Student: A tyrosine in a loop stands out at this site on the C2 domain of Copine-C, from Dictyostelium discoideum.

The target is: VTGKIEISAEEICQTNHHIFLSAEGIGLDKKDLFSSDPYYKIYKTNPNGEQLLVFQSIVIKSNVNPLWPELHMELEKFNGGDMFRELLIEVYDYDSIGAHDLIGITRTTTDAILRGVIEYPLIN

The starting minibinder is: MIKLSGAQQERARRLIEMNKRKAGSPEELRDKQIEALKDIRASGNFGEAELAYFDVIIANLQEANDFDMDFFDAVAYLKFLLASQ

A model of the two together, with the target as the first chain:
């Protein structure tokens, strides 16, 4: 376990259904670094197995417990209209010189994250 | 929810391409990204969540502490906005 990501979300219905999602990293530390510049990506997994990027956060500089700004998007774009579609969340440490380091991943669904504030262990 | 004019979309696409090619000086590219982000921010129907992303990205570009990281964020957000159209 290379840290945890805490997620909370809210669904709002106006013309189309929308999701507001907040994420916070907890203990996002790499063994060989004094600090991390973490960001996350969310992918949705299509029925054919293809993973499509739906959101990439900003980088939070020098913070192993980042609090990312809330994202807001149409639910259709977030999960394709399927509350049980697999969502893959990858957390990276930005590296200006080389490939960005993967801190860890977790898998969830929109249904799961809407049930309340949930901490997900990151697996590497 | 997010509405960009055709001109704003084209401007965003050009800035993404300029950053990909690393054309011009880093300061010139930074200034053009700040200008485009502020223009889009001011004219859109954005809520607090979207405005917070604009504000962090713009503030980081203005500080110019790490051009590569700041450009990475700006490009990612511009791509997100284009995909939302």

How do they meet?

Tutor: That tyrosine, the target's Tyr94, lies against the binder's fourth helix, which runs past the target's Val59 and Phe55 to Lys77. The binder's third helix faces the target's Ile58, Phe20 and His72. All structures and outcomes here come from computation rather than experiment. Each variant is compared with the parent, the best design so far.

Student: What do the binder substitutions A49V and E50D do?

Tutor: The variant is predicted to bind worse. In the third helix, Val49 keeps alanine's contacts with the target's Phe20 and Glu70 and adds Leu71 and His72. But the shorter Asp50 loses glutamate's hydrogen bond to His72, and the binder's Val56 leaves the target's Ile58. Those losses may outweigh the gain.

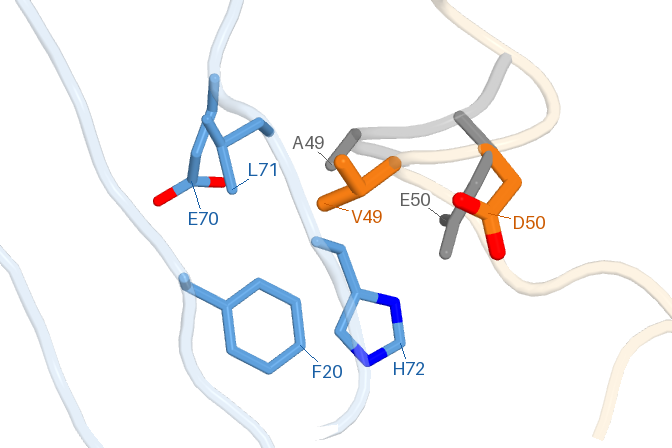
A49V and E50D beside the target's Phe20, Glu70, Leu71 and His72, with old side chains gray, new ones orange and target residues blue. Dashes in these pictures mark polar contacts in a single prediction; the text goes by what most predictions agree on, which may be fewer bonds.

Student: And A49L with A83L?

Tutor: This is computed to be strongly unfavorable, with no reliable bound structure. Ala49 sits against the target's Phe20 and Glu70, and the backbone of Ala83, near the binder's end, hydrogen-bonds to the target's Lys77. Leucine may be too bulky at either place.

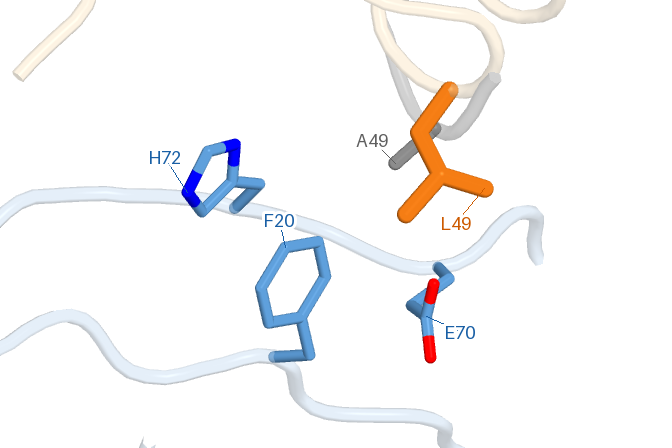
A49L, laid onto the parent's pose, near the target's Phe20, Glu70 and His72.

Student: What about D68N and D70I?

Tutor: Predicted binding is far worse, and the binder cannot be placed with confidence. In the parent's fourth helix, Asp68 hydrogen-bonds through its backbone to the target's Tyr94, and Asp70 forms a salt bridge with the target's Lys61. Both negative charges go at once, so their roles cannot be separated.

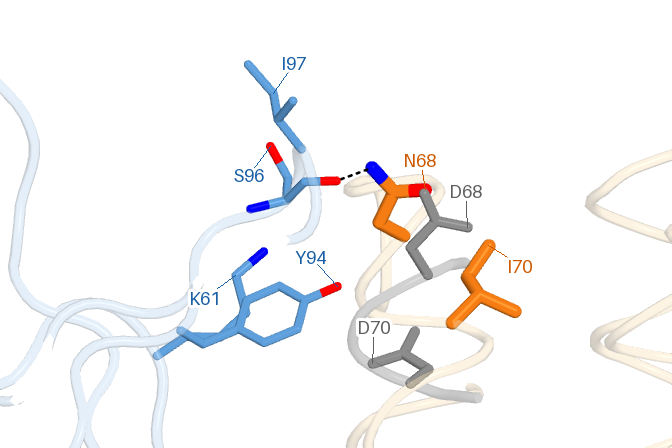
D68N and D70I with the target's Lys61, Tyr94, Ser96 and Ile97.

Student: How does F54M fare?

Tutor: It is predicted to bind better and becomes the parent. Neither side chain at this third-helix position makes lasting contact with the target. The neighboring Tyr53, however, moves its hydrogen bond from the backbone of the target's Pro69 to that of Ile58, and the binder's Asp70 loses its salt bridge. Flexible methionine may let the helix settle differently, though the contacts alone don't explain the gain.

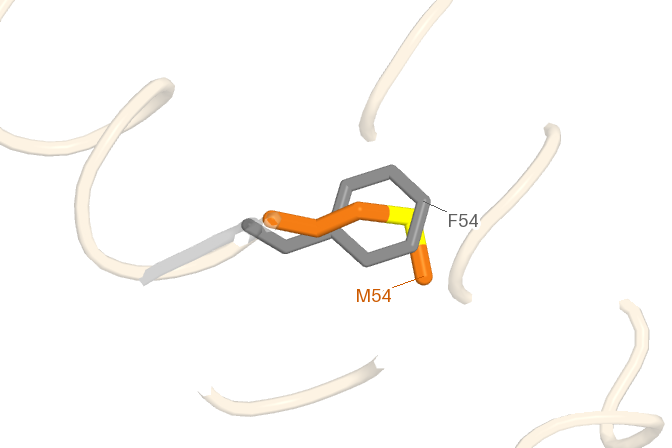
F54M, with no target residue close enough to be drawn.

Student: What happens with I57L and F80A?

Tutor: Together they are computed to be strongly unfavorable. Leu57 only grazes the target's Ile58, where isoleucine packs. In the fourth helix, Ala80 cannot reach the target's Phe55 and Met73 as phenylalanine does. The binder's Glu50 also loses its hydrogen bond, while Asp70 regains its salt bridge. Lost hydrophobic packing is the likely cost.

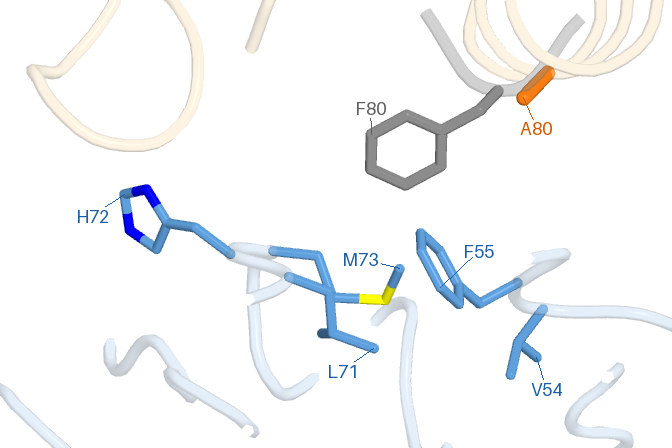
F80A with the target's Val54, Phe55, Leu71, His72 and Met73.

Student: And M69Q with D73W?

Tutor: The variant is predicted to bind far worse, and no dependable complex emerges. The binder's Met69 lies against the target's Asp37, Val59 and Tyr94, while its Asp73 touches Ile58 and hydrogen-bonds to the Val59 backbone. Glutamine makes a greasy contact polar, and tryptophan replaces a small hydrogen-bond acceptor with a large ring. Either could be responsible.

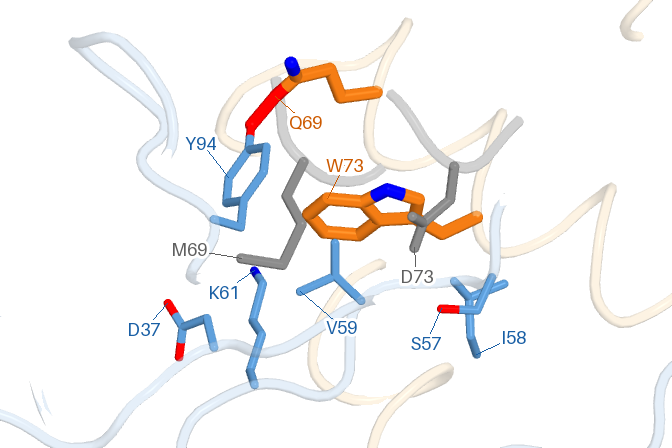
D73W and M69Q with the target's Asp37, Ile58, Val59, Lys61 and Tyr94.

Student: What do Y53Q and F72Y do?

Tutor: They are computed to be highly unfavorable, leaving the binder's placement uncertain. In the parent, Tyr53 covers the target's Phe55, Ile58, Pro69 and Glu70. The binder's Phe72, in the fourth helix, nestles among the target's Tyr39, Gln56, Val59, Tyr94 and His100. Losing one ring or adding a hydroxyl to the other could spoil the fit.

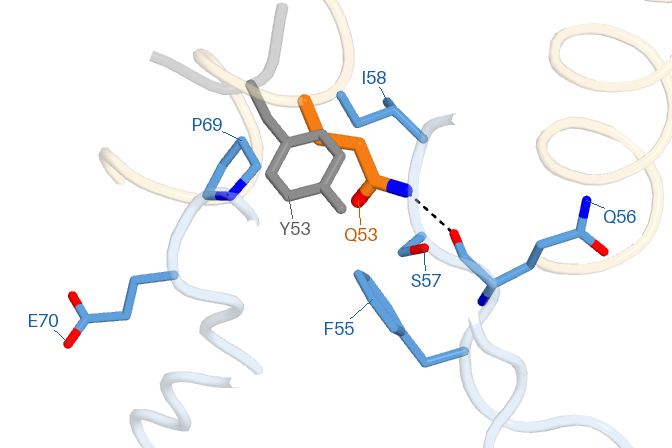
Y53Q with the target's Phe55, Ile58, Pro69 and Glu70.

Student: What about A49V and E50D on the parent carrying F54M?

Tutor: Here the pair is predicted to bind better, and both are carried forward. In this parent, Ala49 only brushes the target's Glu70 and His72, whereas valine packs against them and Phe20. This time Asp50 keeps the hydrogen bond to His72. The same substitutions give opposite outcomes, plausibly because Met54 alters how the helix sits.

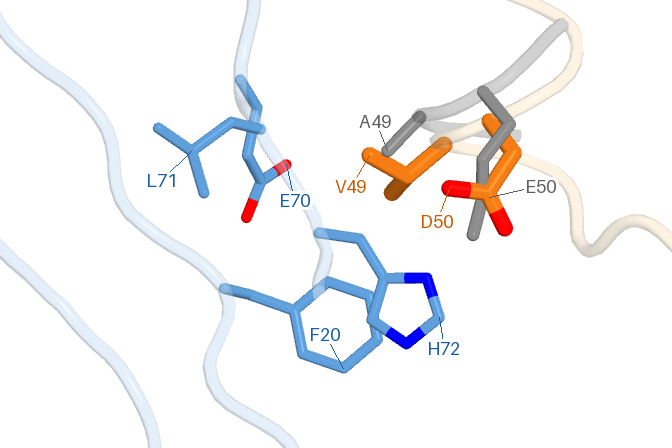
A49V and E50D with the target's Phe20, Glu70, Leu71 and His72.

Student: And A83V?

Tutor: Predicted binding is essentially unchanged, so the parent stays. Alanine and valine both just skim the target's Lys77, and the extra bulk seems to find nothing to fill.

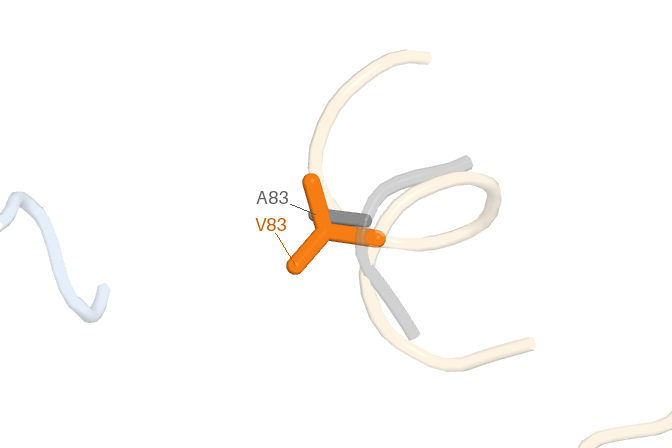
A83V, with no target residue near enough to be shown.

Student: How do Y53V and D70E fare?

Tutor: The variant is predicted to bind much worse. Val53 gives up tyrosine's packing on the target's Phe55 and Ile58 and its hydrogen bond, and hardly reaches Pro69. The binder's Asp50 also packs less on the target's His72. The new Glu70 gains a salt bridge with the target's Lys61, but that apparently cannot make up for the missing ring.

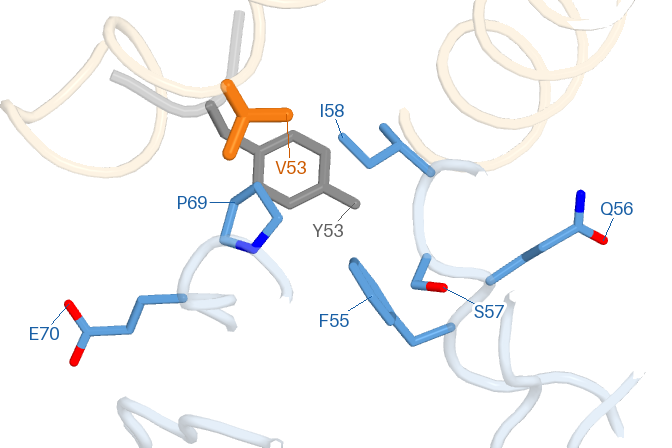
Y53V with the target's Phe55, Ile58, Pro69 and Glu70.

Student: What does D50T do?

Tutor: It is computed to be about neutral and is not kept. Threonine loses the hydrogen bond to the target's His72, while the binder's Val49 and Tyr53 gain contact with the target's Leu71 and Glu70, respectively. The bond therefore looks dispensable, perhaps because nearby packing compensates.

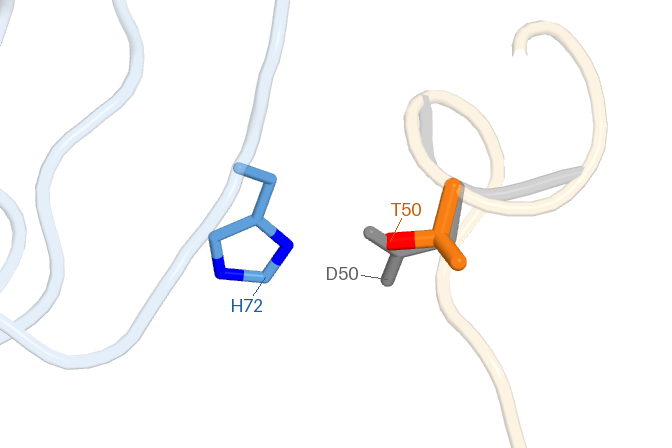
D50T beside the target's His72.

Student: And F80Y?

Tutor: This one is predicted to bind far worse. Tyrosine still rests on the target's Phe55 and Met73. Elsewhere, the binder's Val49 gains the target's Leu71 and Asp50 packs less on His72, which hardly explains so large a drop. The added hydroxyl may be costly to bury on a hydrophobic patch.

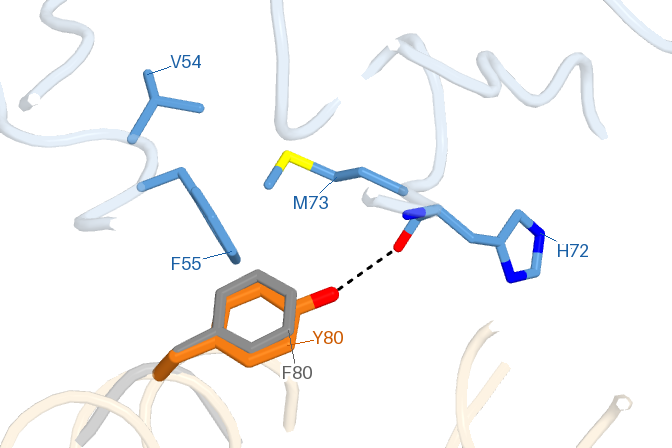
F80Y with the target's Val54, Phe55, His72 and Met73.

Student: What about K20E with S84N?

Tutor: The pair is computed to be favorable and gives the new parent. Asn84, at the end of the fourth helix, packs against the target's Lys77, which serine scarcely reaches. Position 20, in the first helix, stays off the interface. The binder's Lys3 also gains a salt bridge with the target's Glu74, and Phe80 reaches the target's Leu71. Neither substitution can be credited alone.

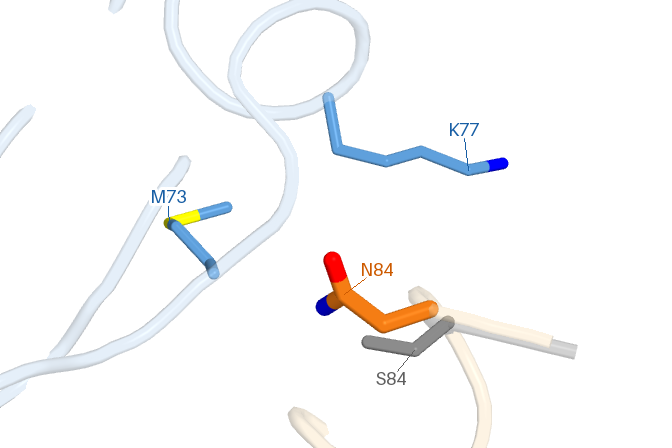
S84N with the target's Met73 and Lys77.

Student: What happens with M69L and F72S?

Tutor: Predicted binding is far worse, with no trustworthy arrangement of the complex. The binder's Met69 and Phe72 both lie against the target's Val59 and Tyr94. Serine would leave the ring's space largely empty, and branched leucine may not follow methionine's path.

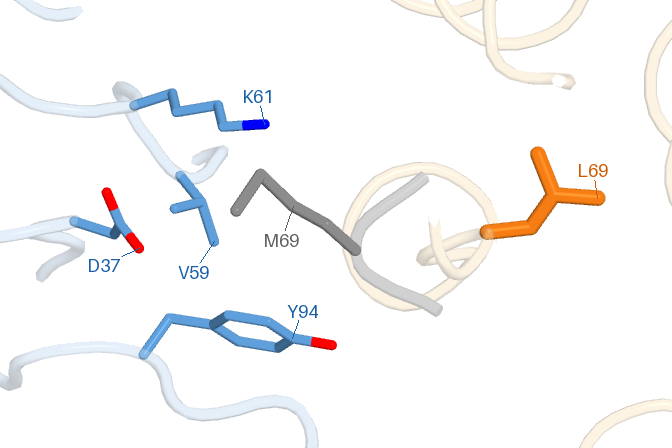
M69L, laid onto the parent's pose, with the target's Asp37, Val59, Lys61 and Tyr94.

Student: And F72H with N84D?

Tutor: This variant is predicted to bind worse. Histidine keeps the target's Tyr39 and Tyr94 and hydrogen-bonds to Gln56, but loses Val59 and His100. Asp84 adds a salt bridge with the target's Lys77, while Lys3 loses its own and Phe80 leaves the target's Leu71. The new polar bonds seem not to repay these losses.

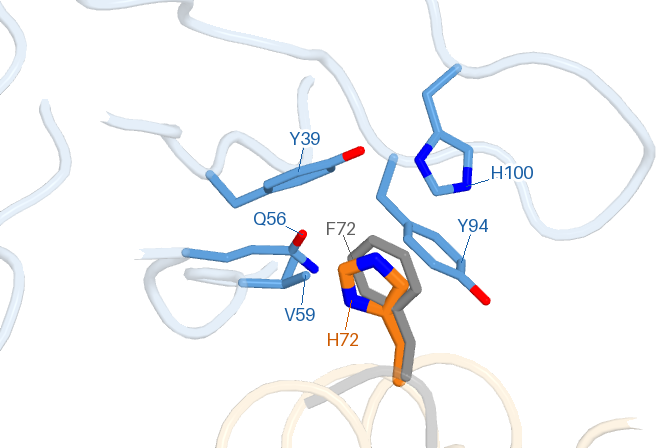
F72H with the target's Tyr39, Gln56, Val59, Tyr94 and His100.

Student: How do D50E and F72E fare?

Tutor: They are computed to be unfavorable. Glu50 holds the target's His72 just as aspartate does. The binder's Glu72 hydrogen-bonds to the target's Gln56 and touches Tyr94, but gives up Tyr39, Val59 and His100. The binder's Met1 and Lys3 also let go of the target's Glu74. The lost ring is the likelier cause.

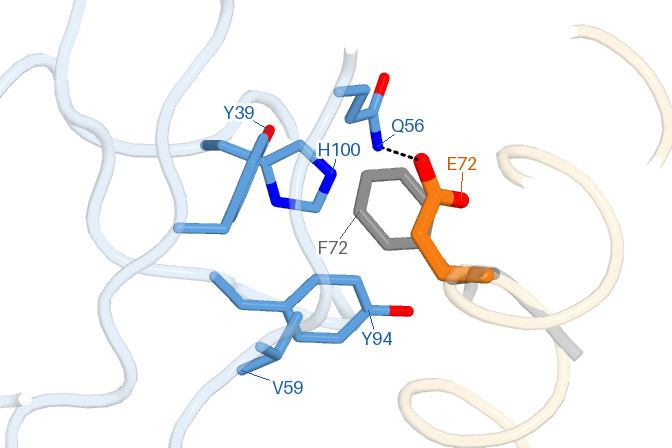
F72E with the target's Tyr39, Gln56, Val59, Tyr94 and His100.

Student: What does F72T do?

Tutor: It is predicted to bind far worse. Of phenylalanine's target partners, threonine keeps only Tyr94, and the binder's Lys3, Asp50 and Phe80 lose contacts too. As a lone substitution, it shows that the predicted interface depends on this position. Histidine and glutamate may soften the loss by bonding to Gln56, though each comes with another substitution.

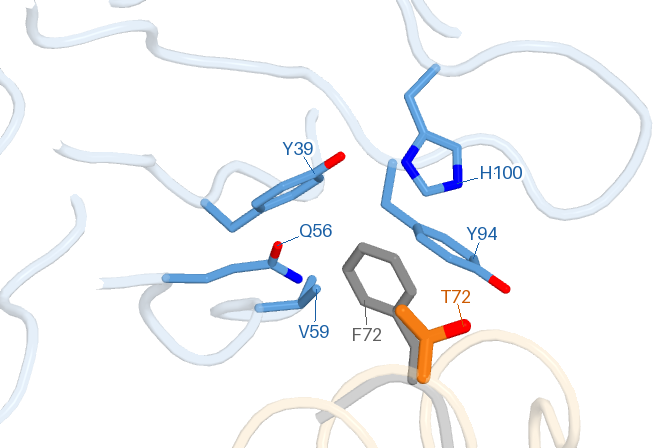
F72T with the target's Tyr39, Gln56, Val59, Tyr94 and His100.

Student: Which design is best overall?

Tutor: The one carrying K20E, A49V, E50D, F54M and S84N. It is predicted to bind far better than the start, with a confidently modelled interface.

Its sequence is: MIKLSGAQQERARRLIEMNERKAGSPEELRDKQIEALKDIRASGNFGEVDLAYMDVIIANLQEANDFDMDFFDAVAYLKFLLANQ

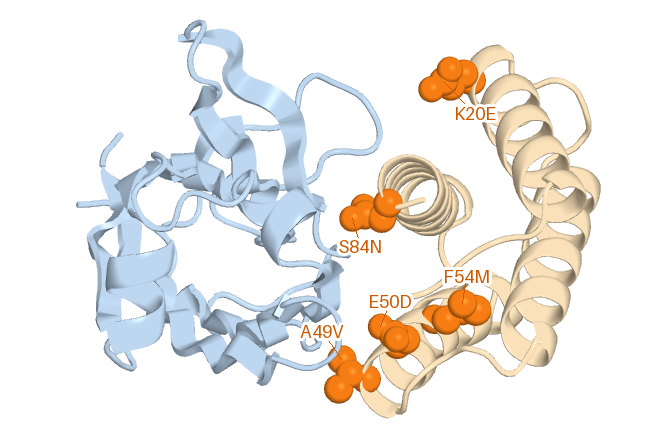
The whole final complex, with the target pale blue, the binder pale orange and side chains that differ from the start as orange spheres.

Student: So what does this target want from a binder?

Tutor: The predictions favor well-fitted rings: the binder's Phe72 among the target's Tyr39, Val59 and Tyr94, Phe80 on Phe55 and Met73, and Tyr53 across Phe55, Ile58 and Pro69. They also favor keeping the binder's Ile57, Asp68, Met69 and Asp73, although these, like Tyr53, change only in pairs.

Around that core, they favor Met54 behind the interface and, with it, a compact valine at 49 against the target's Phe20. Asn84 beside the target's Lys77 is favored together with Glu20. Binder position 50 accepts aspartate or threonine, and 83 alanine or valine.

They argue against small or polar side chains at binder position 72, a hydroxyl on the ring at 80, and giving up hydrophobic packing in return for a salt bridge or hydrogen bond.